Target, the PurS subunit of bacterial phosphoribosylformylglycinamidine synthase: MAYTAKIKVTLRQSILDVQGKAVEHALLNLGYGSVGSARIGKYIEVSINEDDALAAERICNEICLKLLSNPVMENYSFELEKA

Starting binder, a nanobody: EVQLVESGGGLVQPGGSLRLSCAASGFTFSDYRMSWVRQAPGKGLEWIGKINRFGTEFLNPSLKSLVTISRDNSKNTLYLQMNSLRAEDTATYYCARGKEYRFYGGENPLADLDYWGQGTTVTVSS

Co-folded model of the target and the binder:
């Protein structure tokens, strides 16, 4: 195992985040009146068995675009850490 | 204000080595990916490589054996070590900061850069 891809996927700011609204409402009901908003995303770890950092990065980009995110509705970012 | 200031350029002889520095300010350096890019006279931009916040190097395959990228987060400084320099390495060398988020998996590493330094010139000549 050569790299751990640490991936964040979030809704684009223009997209209504229904889960975020539910969390915001619950936090206000618990007494946290300073909370302005909340947004919910996904954190994903993927192991990539590549020796070459550029090859691992290309694979990670491809899986984020093809599977792990919805490119119409979501942004993604990731970092590779040597395993 | 984000600022990136390269230094360490100058005249070197073929076969020599040189270390360039990039002093960063105006942002939390340790949170950002950083890149080196060069432009030879009369040529387009060539991406040299990058280093992420964990210290993972991503190097242009054509330069991999000649360069090393490192960072010192305590000094807010990015480094480029170049070895076995040739006349073709004569260029202006730029430090650049990586964007935080990516919408598309582009293959152009230059598209991921949001702030650039002014550059430092390296001349390799006898």
């Amino acid at each position: 195992m050569a790299y751990t891809a640490k991936i964040k996927v979030t809704l684009r700011q223009s997209i209504l985040d229904v889960q975020g609204k539910a969390v915001e409402h619950a936090l206000l009901n618990l007494g946290y009146g300073s909370v302005g908003s909340a947004r919910i995303g996904k954190y994903i770890e993927v192991s990539i068995n590549e020796d070459d950092a550029l090859a691992a990065e290309r694979i990670c980009n491809e899986i984020c675009l093809k599977l792990l995110s919805n490119p119409v509705m979501e942004n993604y970012s990731f970092e590779l850490e040597k395993a | 204000e984000v600022q990136l200031v390269e230094s360490g350029g100058g005249l070197v002889q073929p076969g020599g080595s040189l270390r360039l520095s990039c002093a960063a300010s105006g942002f939390t350096f340790s949170d950002y990916r950083m890149s080196w890019v060069r432009q030879a006279p009369g040529k387009g931009l060539e991406w040299i490589g990058k280093i992420n916040r964990f210290g993972t190097e991503f190097l242009n395959p054509s330069l991999k054996s000649l360069v090393t990228i490192s960072r010192d987060n305590s000094k807010n400084t990015l480094y480029l070590q170049m070895n076995s320099l040739r006349a073709e390495d004569t260029a202006t060398y730029y430090c650049a900061r990586g964007k935080e988020y990516r919408f598309y998996g582009g293959e152009n590493p230059l598209a991921d850069l949001d702030y650039w330094g002014q550059g430092t010139t390296v001349t390799v000549s006898s």

The site combined a helical patch of the target, around Ala53, Leu54 and Glu57, with a strand running from Asn75 to Lys82. The binder's CDR2 spanned the patch and the later part of the strand, CDR1 reached target Glu79, and CDR3 lay along the strand's beginning. Numbering is sequential along each chain, not an antibody scheme. All structures and effects on binding described here were computed, not measured.

In trial 1, our calculations indicated that Arg33Gln/Tyr104Ser strongly disfavored complex formation relative to the starting design. Binder Arg33, in CDR1, had formed a salt bridge with target Glu79 and a hydrogen bond to the backbone of target Phe78, whereas CDR3 Tyr104 had only grazed the surface. The variant could not be placed reliably. Losing the charge pair was the likelier cause, though the mutations were not separated. The starting design remained the current lead.

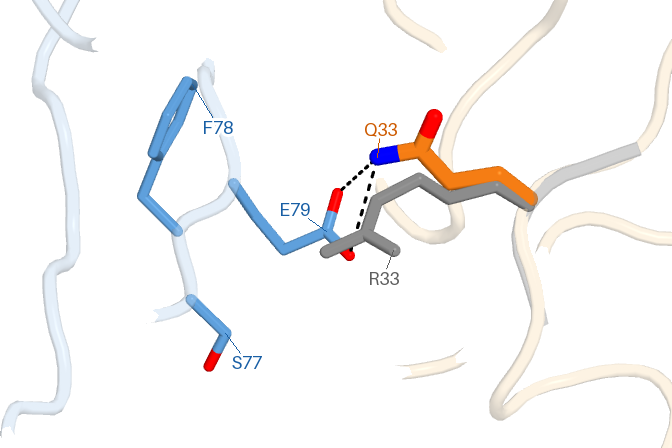
Arg33Gln beside target Ser77, Phe78 and Glu79, with the old side chain gray, the new one orange and target residues blue. Dashes in these pictures mark polar contacts in a single prediction; the text follows the consensus of the predictions, so the two can differ.

In trial 2, Arg53Lys seemed to enhance predicted affinity. Both side chains at this CDR2 position rested against target Glu79, and the lysine also came near the like charge of target Lys8. Elsewhere, binder Arg102 and Tyr104 gained packing with target Phe78 and Leu65, respectively, while binder Arg33 lost its hydrogen bond to the target backbone. The local contacts did not explain the gain, which may have reflected better seating of CDR3. This variant became the current lead.

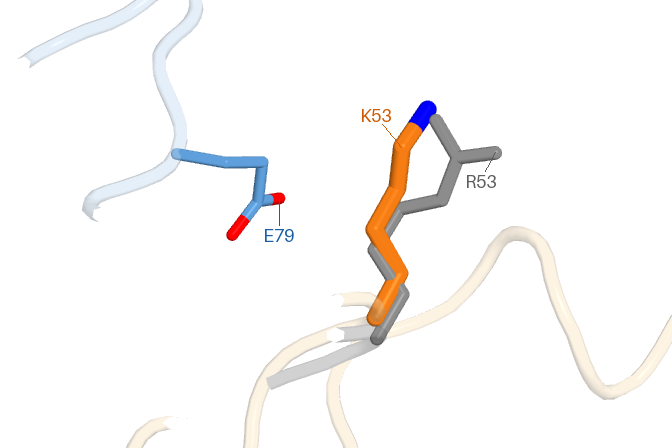
Arg53Lys beside target Glu79.

The bottom line on trial 3, Asn52Ala/Phe103Gln, was much poorer predicted binding. CDR2 Asn52 had hydrogen-bonded to target Glu79 and the backbone of target Leu80, while CDR3 Phe103 only brushed target Tyr76 in the current lead. No dependable complex emerged. An alanine side chain cannot form hydrogen bonds, which made position 52 the main suspect without clearing position 103.

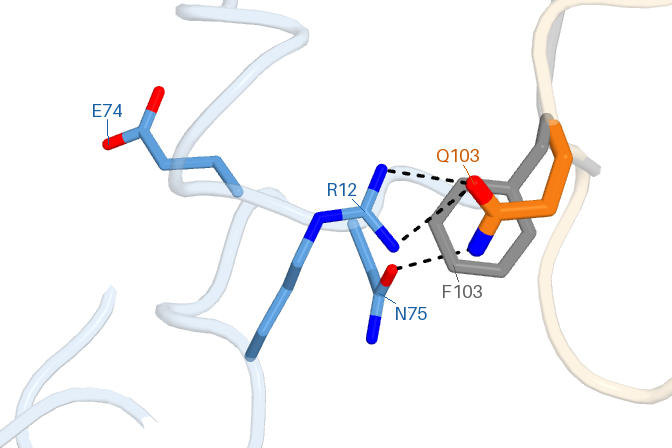
Phe103Gln with target Arg12, Glu74 and Asn75.

Against the target, Lys50Arg/Phe58Ala made for a worse predicted binder in trial 4. In CDR2, Arg50 preserved the salt bridge to target Glu57. Binder Phe58 had covered target Ala53, Leu54, Glu57 and Leu80, but alanine reached only Leu54. The lost nonpolar packing plausibly outweighed gains elsewhere, including a salt bridge from binder Arg102 to target Glu79. Neither mutation was kept.

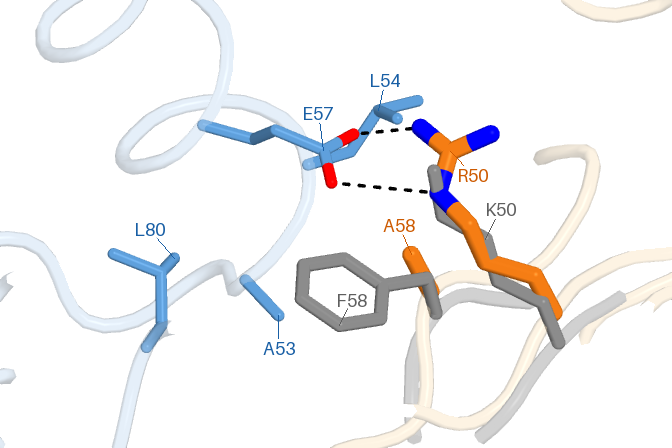
Phe58Ala and Lys50Arg with target Ala53, Leu54, Glu57 and Leu80.

All told, the Arg33Asn/Lys53Arg variant of trial 5 was predicted to bind far more weakly than the current lead. It removed binder Arg33, the salt-bridge partner of target Glu79, and reversed trial 2, leaving no trustworthy placement. Since the starting design had formed an interface with Arg53, the short, neutral Asn33 probably did most of the damage, in line with trial 1.

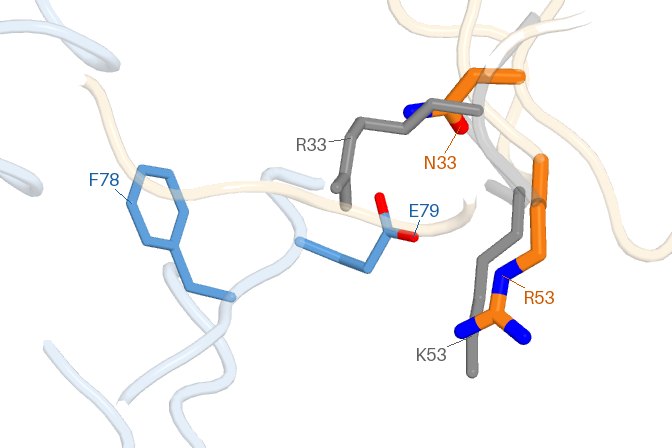
Arg33Asn and Lys53Arg with target Phe78 and Glu79.

For trial 6, our calculations indicated that Phe58Ile/Tyr101Gly was roughly neutral toward complex formation. Binder Ile58 still covered the helical patch but no longer reached target Leu80, against which binder Thr56 now packed. In CDR3, glycine gave up the tyrosine's contact with target Asn75, and binder Lys53 also slipped off target Glu79. A branched aliphatic side chain apparently could stand in for the ring at position 58. The current lead was unchanged.

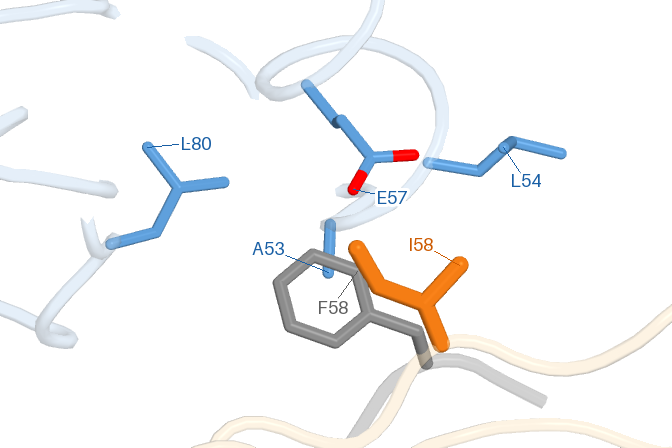
Phe58Ile with target Ala53, Leu54, Glu57 and Leu80.

Phe58Tyr/Arg102Met, in trial 7, seemed to leave modelled affinity intact. Binder Tyr58 reproduced the phenylalanine's contacts. In CDR3, Met102 gave up a salt bridge to target Glu57 but lay along target Tyr76, Ser77 and Phe78, suggesting that broader packing could make up for the charge. The pair was not carried forward.

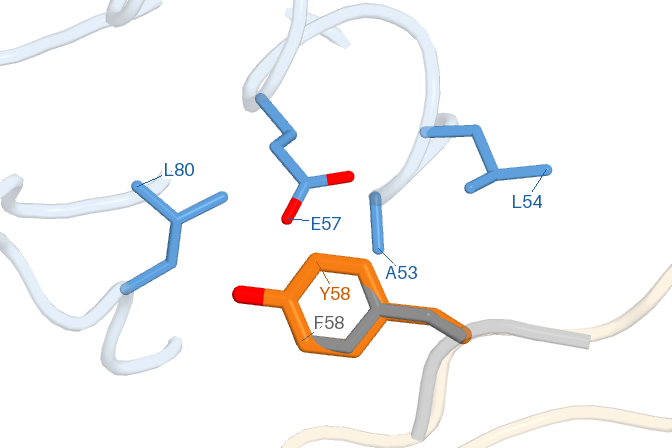
Phe58Tyr with target Ala53, Leu54, Glu57 and Leu80.

The bottom line on Leu59Ile, trial 8, was essentially unaffected predicted binding. Either isomer at this CDR2 position only skimmed target Leu54, so there was probably little to gain or lose. The binder kept Leu59.

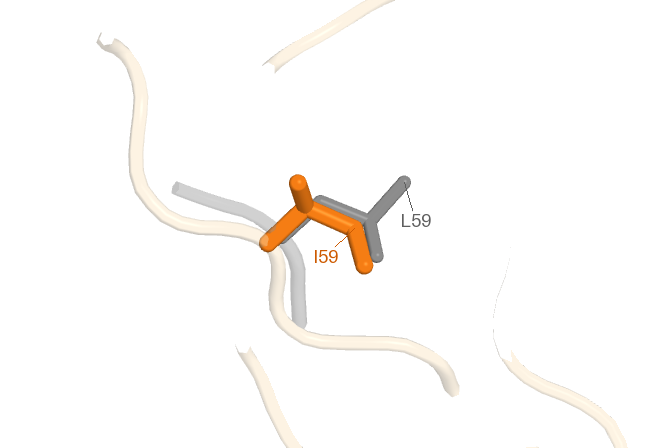
Leu59Ile, with no target residue near enough to be drawn.

In trial 9, Phe58Trp made for a far worse binder against the target in the prediction. The phenylalanine had sat between the target's helical patch and Leu80, and with tryptophan no convincing binding arrangement was found. The larger ring may have been harder to accommodate, but there were no reliable contacts to confirm this. It was dropped.

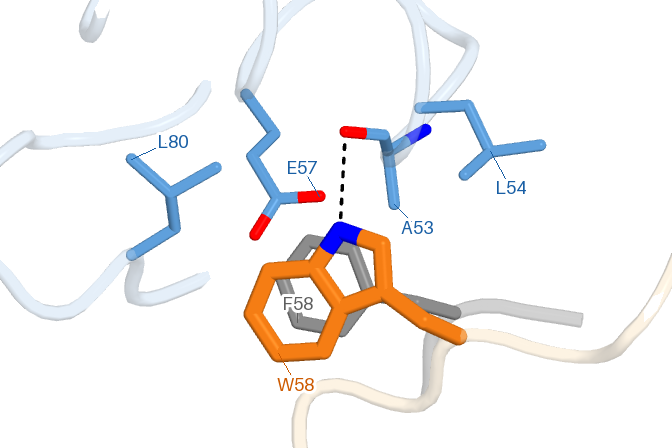
Phe58Trp with target Ala53, Leu54, Glu57 and Leu80.

All told, the Gly55Asp/Glu107Asp variant of trial 10 was expected to bind more strongly. CDR2 position 55 had no persistent target contact before or after, and CDR3 position 107 went from none to a glancing approach to target Arg58. Charge attraction there was conceivable, but the contacts did not explain the improvement or single out either mutation. Both entered the current lead.

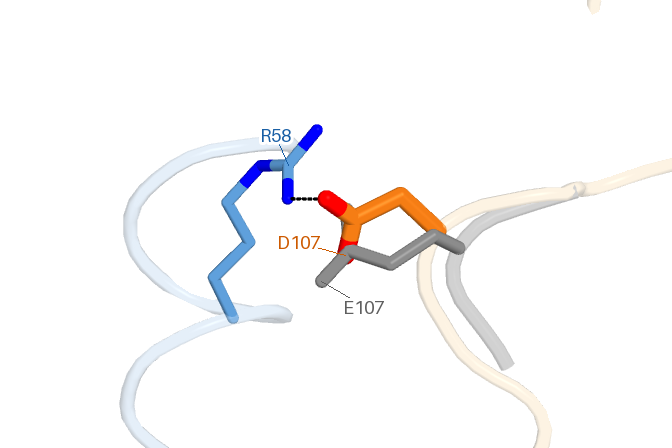
Glu107Asp near target Arg58.

In trial 11, our calculations indicated that Thr56Ala disfavored complex formation. CDR2 Thr56 had leaned against target Tyr3 and hydrogen-bonded to the backbone of target Leu80, whereas alanine made only faint contact with Leu80. Threonine offers both a hydroxyl and a methyl group in little space, which likely suited this spot beside the strand. It was retained.

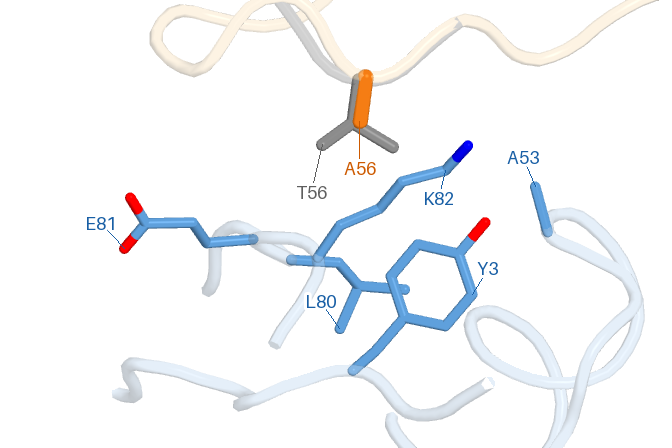
Thr56Ala with target Tyr3, Ala53, Leu80, Glu81 and Lys82.

Tyr101Asn, in trial 12, seemed to leave computed affinity about where it was. The binder traded packing against target Asn75 for a light touch on target Ser77. Neighboring Arg102 picked up Asn75 but lost its salt bridge to target Glu57 and its packing with target Tyr76, and binder Lys53 left target Glu79. Why these losses cost so little was unclear. The current lead stood.

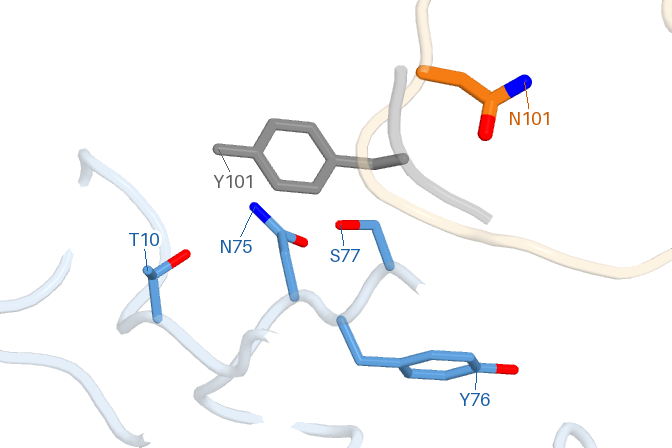
Tyr101Asn with target Thr10, Asn75, Tyr76 and Ser77.

For trial 13, Phe58Trp/Tyr101Arg, the bottom line was poorer predicted binding. This time binder Trp58 found a place, keeping the phenylalanine's partners and hydrogen-bonding to the backbone of target Ala53, while binder Arg101 exchanged packing with target Asn75 for a hydrogen bond to target Thr10. However, the salt bridge from framework Lys64 to target Asp52 disappeared, as did the backbone bond from binder Arg102 to target Tyr76 and the contact of binder Lys53 with target Glu79. Fitting the new side chains may have shifted the wider interface. Neither was kept.

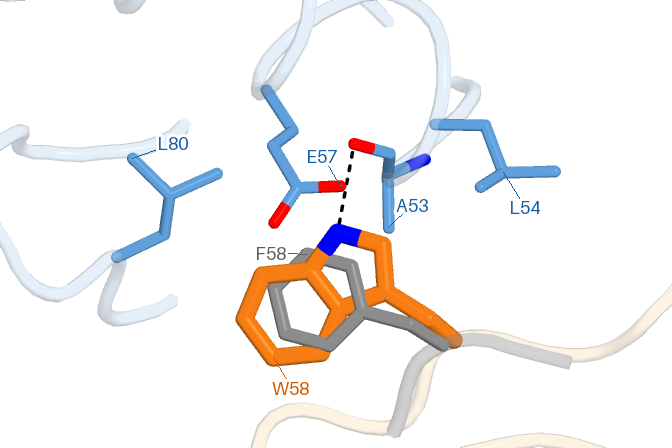
Phe58Trp beside target Ala53, Leu54, Glu57 and Leu80.

Against the target, Asn52Gly/Tyr101Phe made for a worse modelled binder in trial 14. Binder Phe101 met target Asn75 just as tyrosine had, but Gly52 lost the hydrogen bonds to target Glu79 and Leu80. A new bond from the backbone of binder Lys53 to target Glu79 apparently did not compensate. As in trial 3, suspicion fell on the missing asparagine, and the current lead stayed.

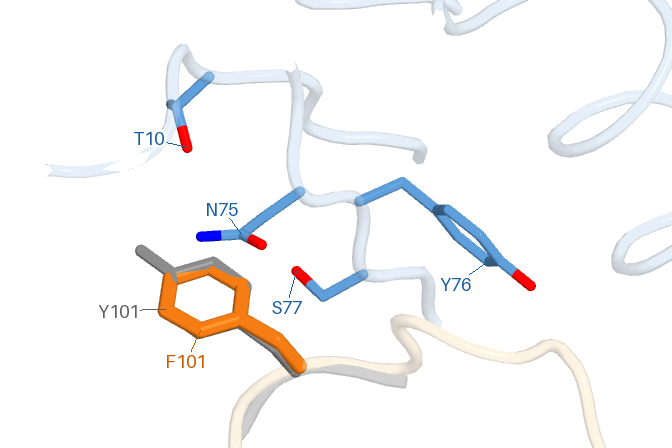
Tyr101Phe with target Thr10, Asn75, Tyr76 and Ser77.

All told, the Phe58Ile/Arg102Ile variant of trial 15 was predicted to bind more strongly. Binder Ile58 held the helical patch and left target Leu80 to binder Thr56, though framework Trp47 lost contact with target Leu54. Binder Ile102 gave up the salt bridge to target Glu57 and a hydrogen bond to target Phe78, but kept the backbone pairing with target Tyr76 and packed along Tyr76, Ser77 and Phe78. Binder Tyr101 now hydrogen-bonded to target Thr10, and the backbone of binder Gly105 to target Asn61. Beta-branched isoleucine favors extended backbones and may have settled CDR3 against the strand, although neither mutation was tested alone. This became the current lead.

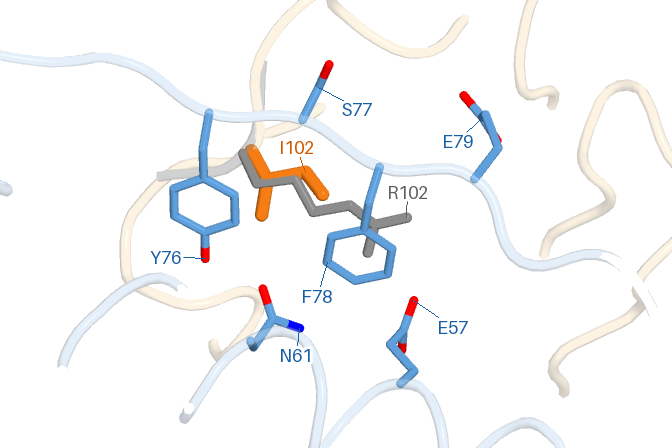
Arg102Ile with target Glu57, Asn61 and Tyr76 through Glu79.

In trial 16, our calculations indicated that Tyr101Gly disfavored complex formation. The binder's tyrosine had bonded to target Thr10 and packed with target Asn75 and Tyr76, whereas glycine scarcely reached the strand. Binder Ile102 also lost target Ser77 and Phe78, and binder Gly105 lost target Asn61. The tyrosine, replaceable in trials 6 and 12, appeared to support the new CDR3 arrangement and was retained.

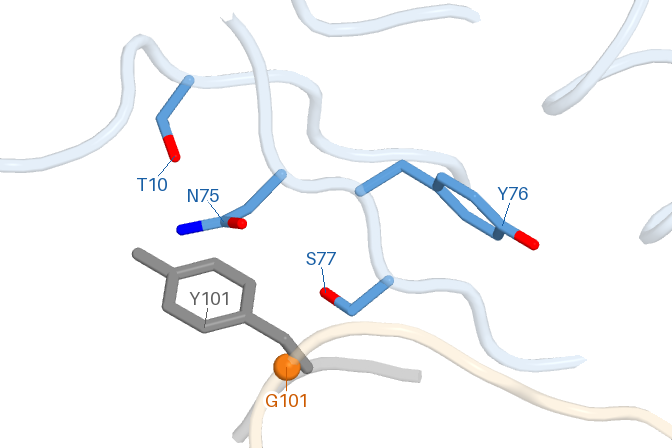
Tyr101Gly with target Thr10, Asn75, Tyr76 and Ser77.

In trial 17, Thr56Leu/Tyr101Gly seemed to diminish predicted affinity sharply. Binder Leu56 touched target Tyr3, Ala53, Leu80 and Lys82 but lacked threonine's hydrogen bond to the Leu80 backbone. Binder Gly101 again made little contact, and the backbone pairing with target Tyr76 slipped from binder Ile102 to Phe103. The drop exceeded that for Tyr101Gly alone, suggesting that extra packing at position 56 was no substitute for the small, hydrogen-bonding side chain.

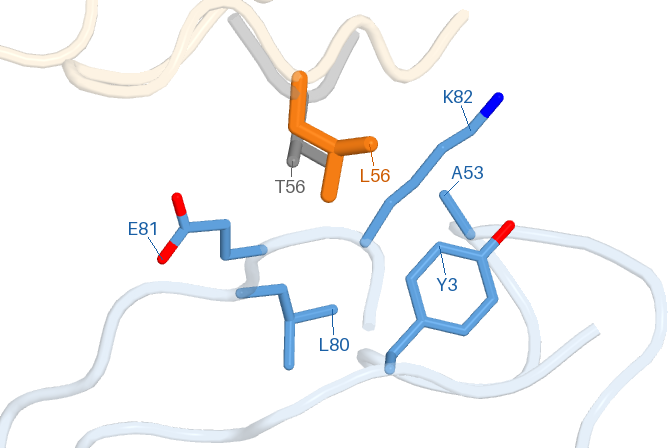
Thr56Leu with target Tyr3, Ala53, Leu80, Glu81 and Lys82.

The best design overall was that of trial 15, carrying Arg53Lys/Gly55Asp/Phe58Ile/Arg102Ile/Glu107Asp. It had a confidently modelled interface and was predicted to bind far better than the start.

Final binder: EVQLVESGGGLVQPGGSLRLSCAASGFTFSDYRMSWVRQAPGKGLEWIGKINKFDTEILNPSLKSLVTISRDNSKNTLYLQMNSLRAEDTATYYCARGKEYIFYGGDNPLADLDYWGQGTTVTVSS

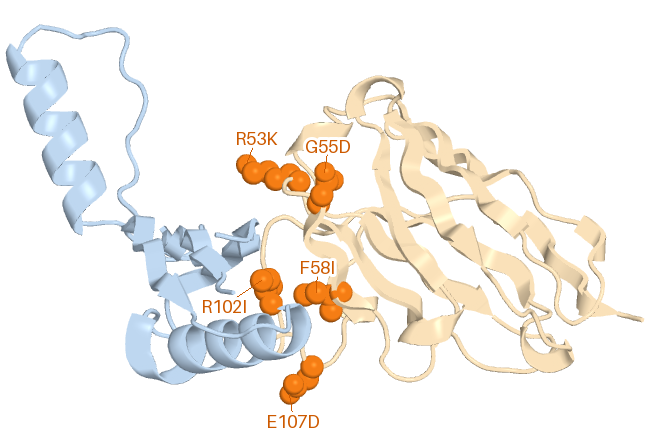
The whole final complex, with the target pale blue, the binder pale orange and side chains that differ from the start as orange spheres.

The predictions favored a binder that met the target's strand with specific polar groups: Arg33 for the charge of target Glu79, and Asn52 and Thr56 for hydrogen bonds to the backbone of target Leu80. Lysine was preferred to arginine at binder position 53. Binder Lys50 and Lys64 paired with target Glu57 and Asp52, though neither charge was ever removed, and the joint benefit of binder Asp55 and Asp107 remained unexplained. Over the helical patch, the predictions favored isoleucine, phenylalanine or tyrosine at binder position 58. In CDR3, they favored a nonpolar Ile102 paired with the backbone of target Tyr76 and supported by Tyr101. They argued against variants with neutral amides at binder position 33, alanine or glycine at 52, loss of the hydroxyl at 56, alanine or tryptophan at 58, and glycine at 101 once Ile102 was present.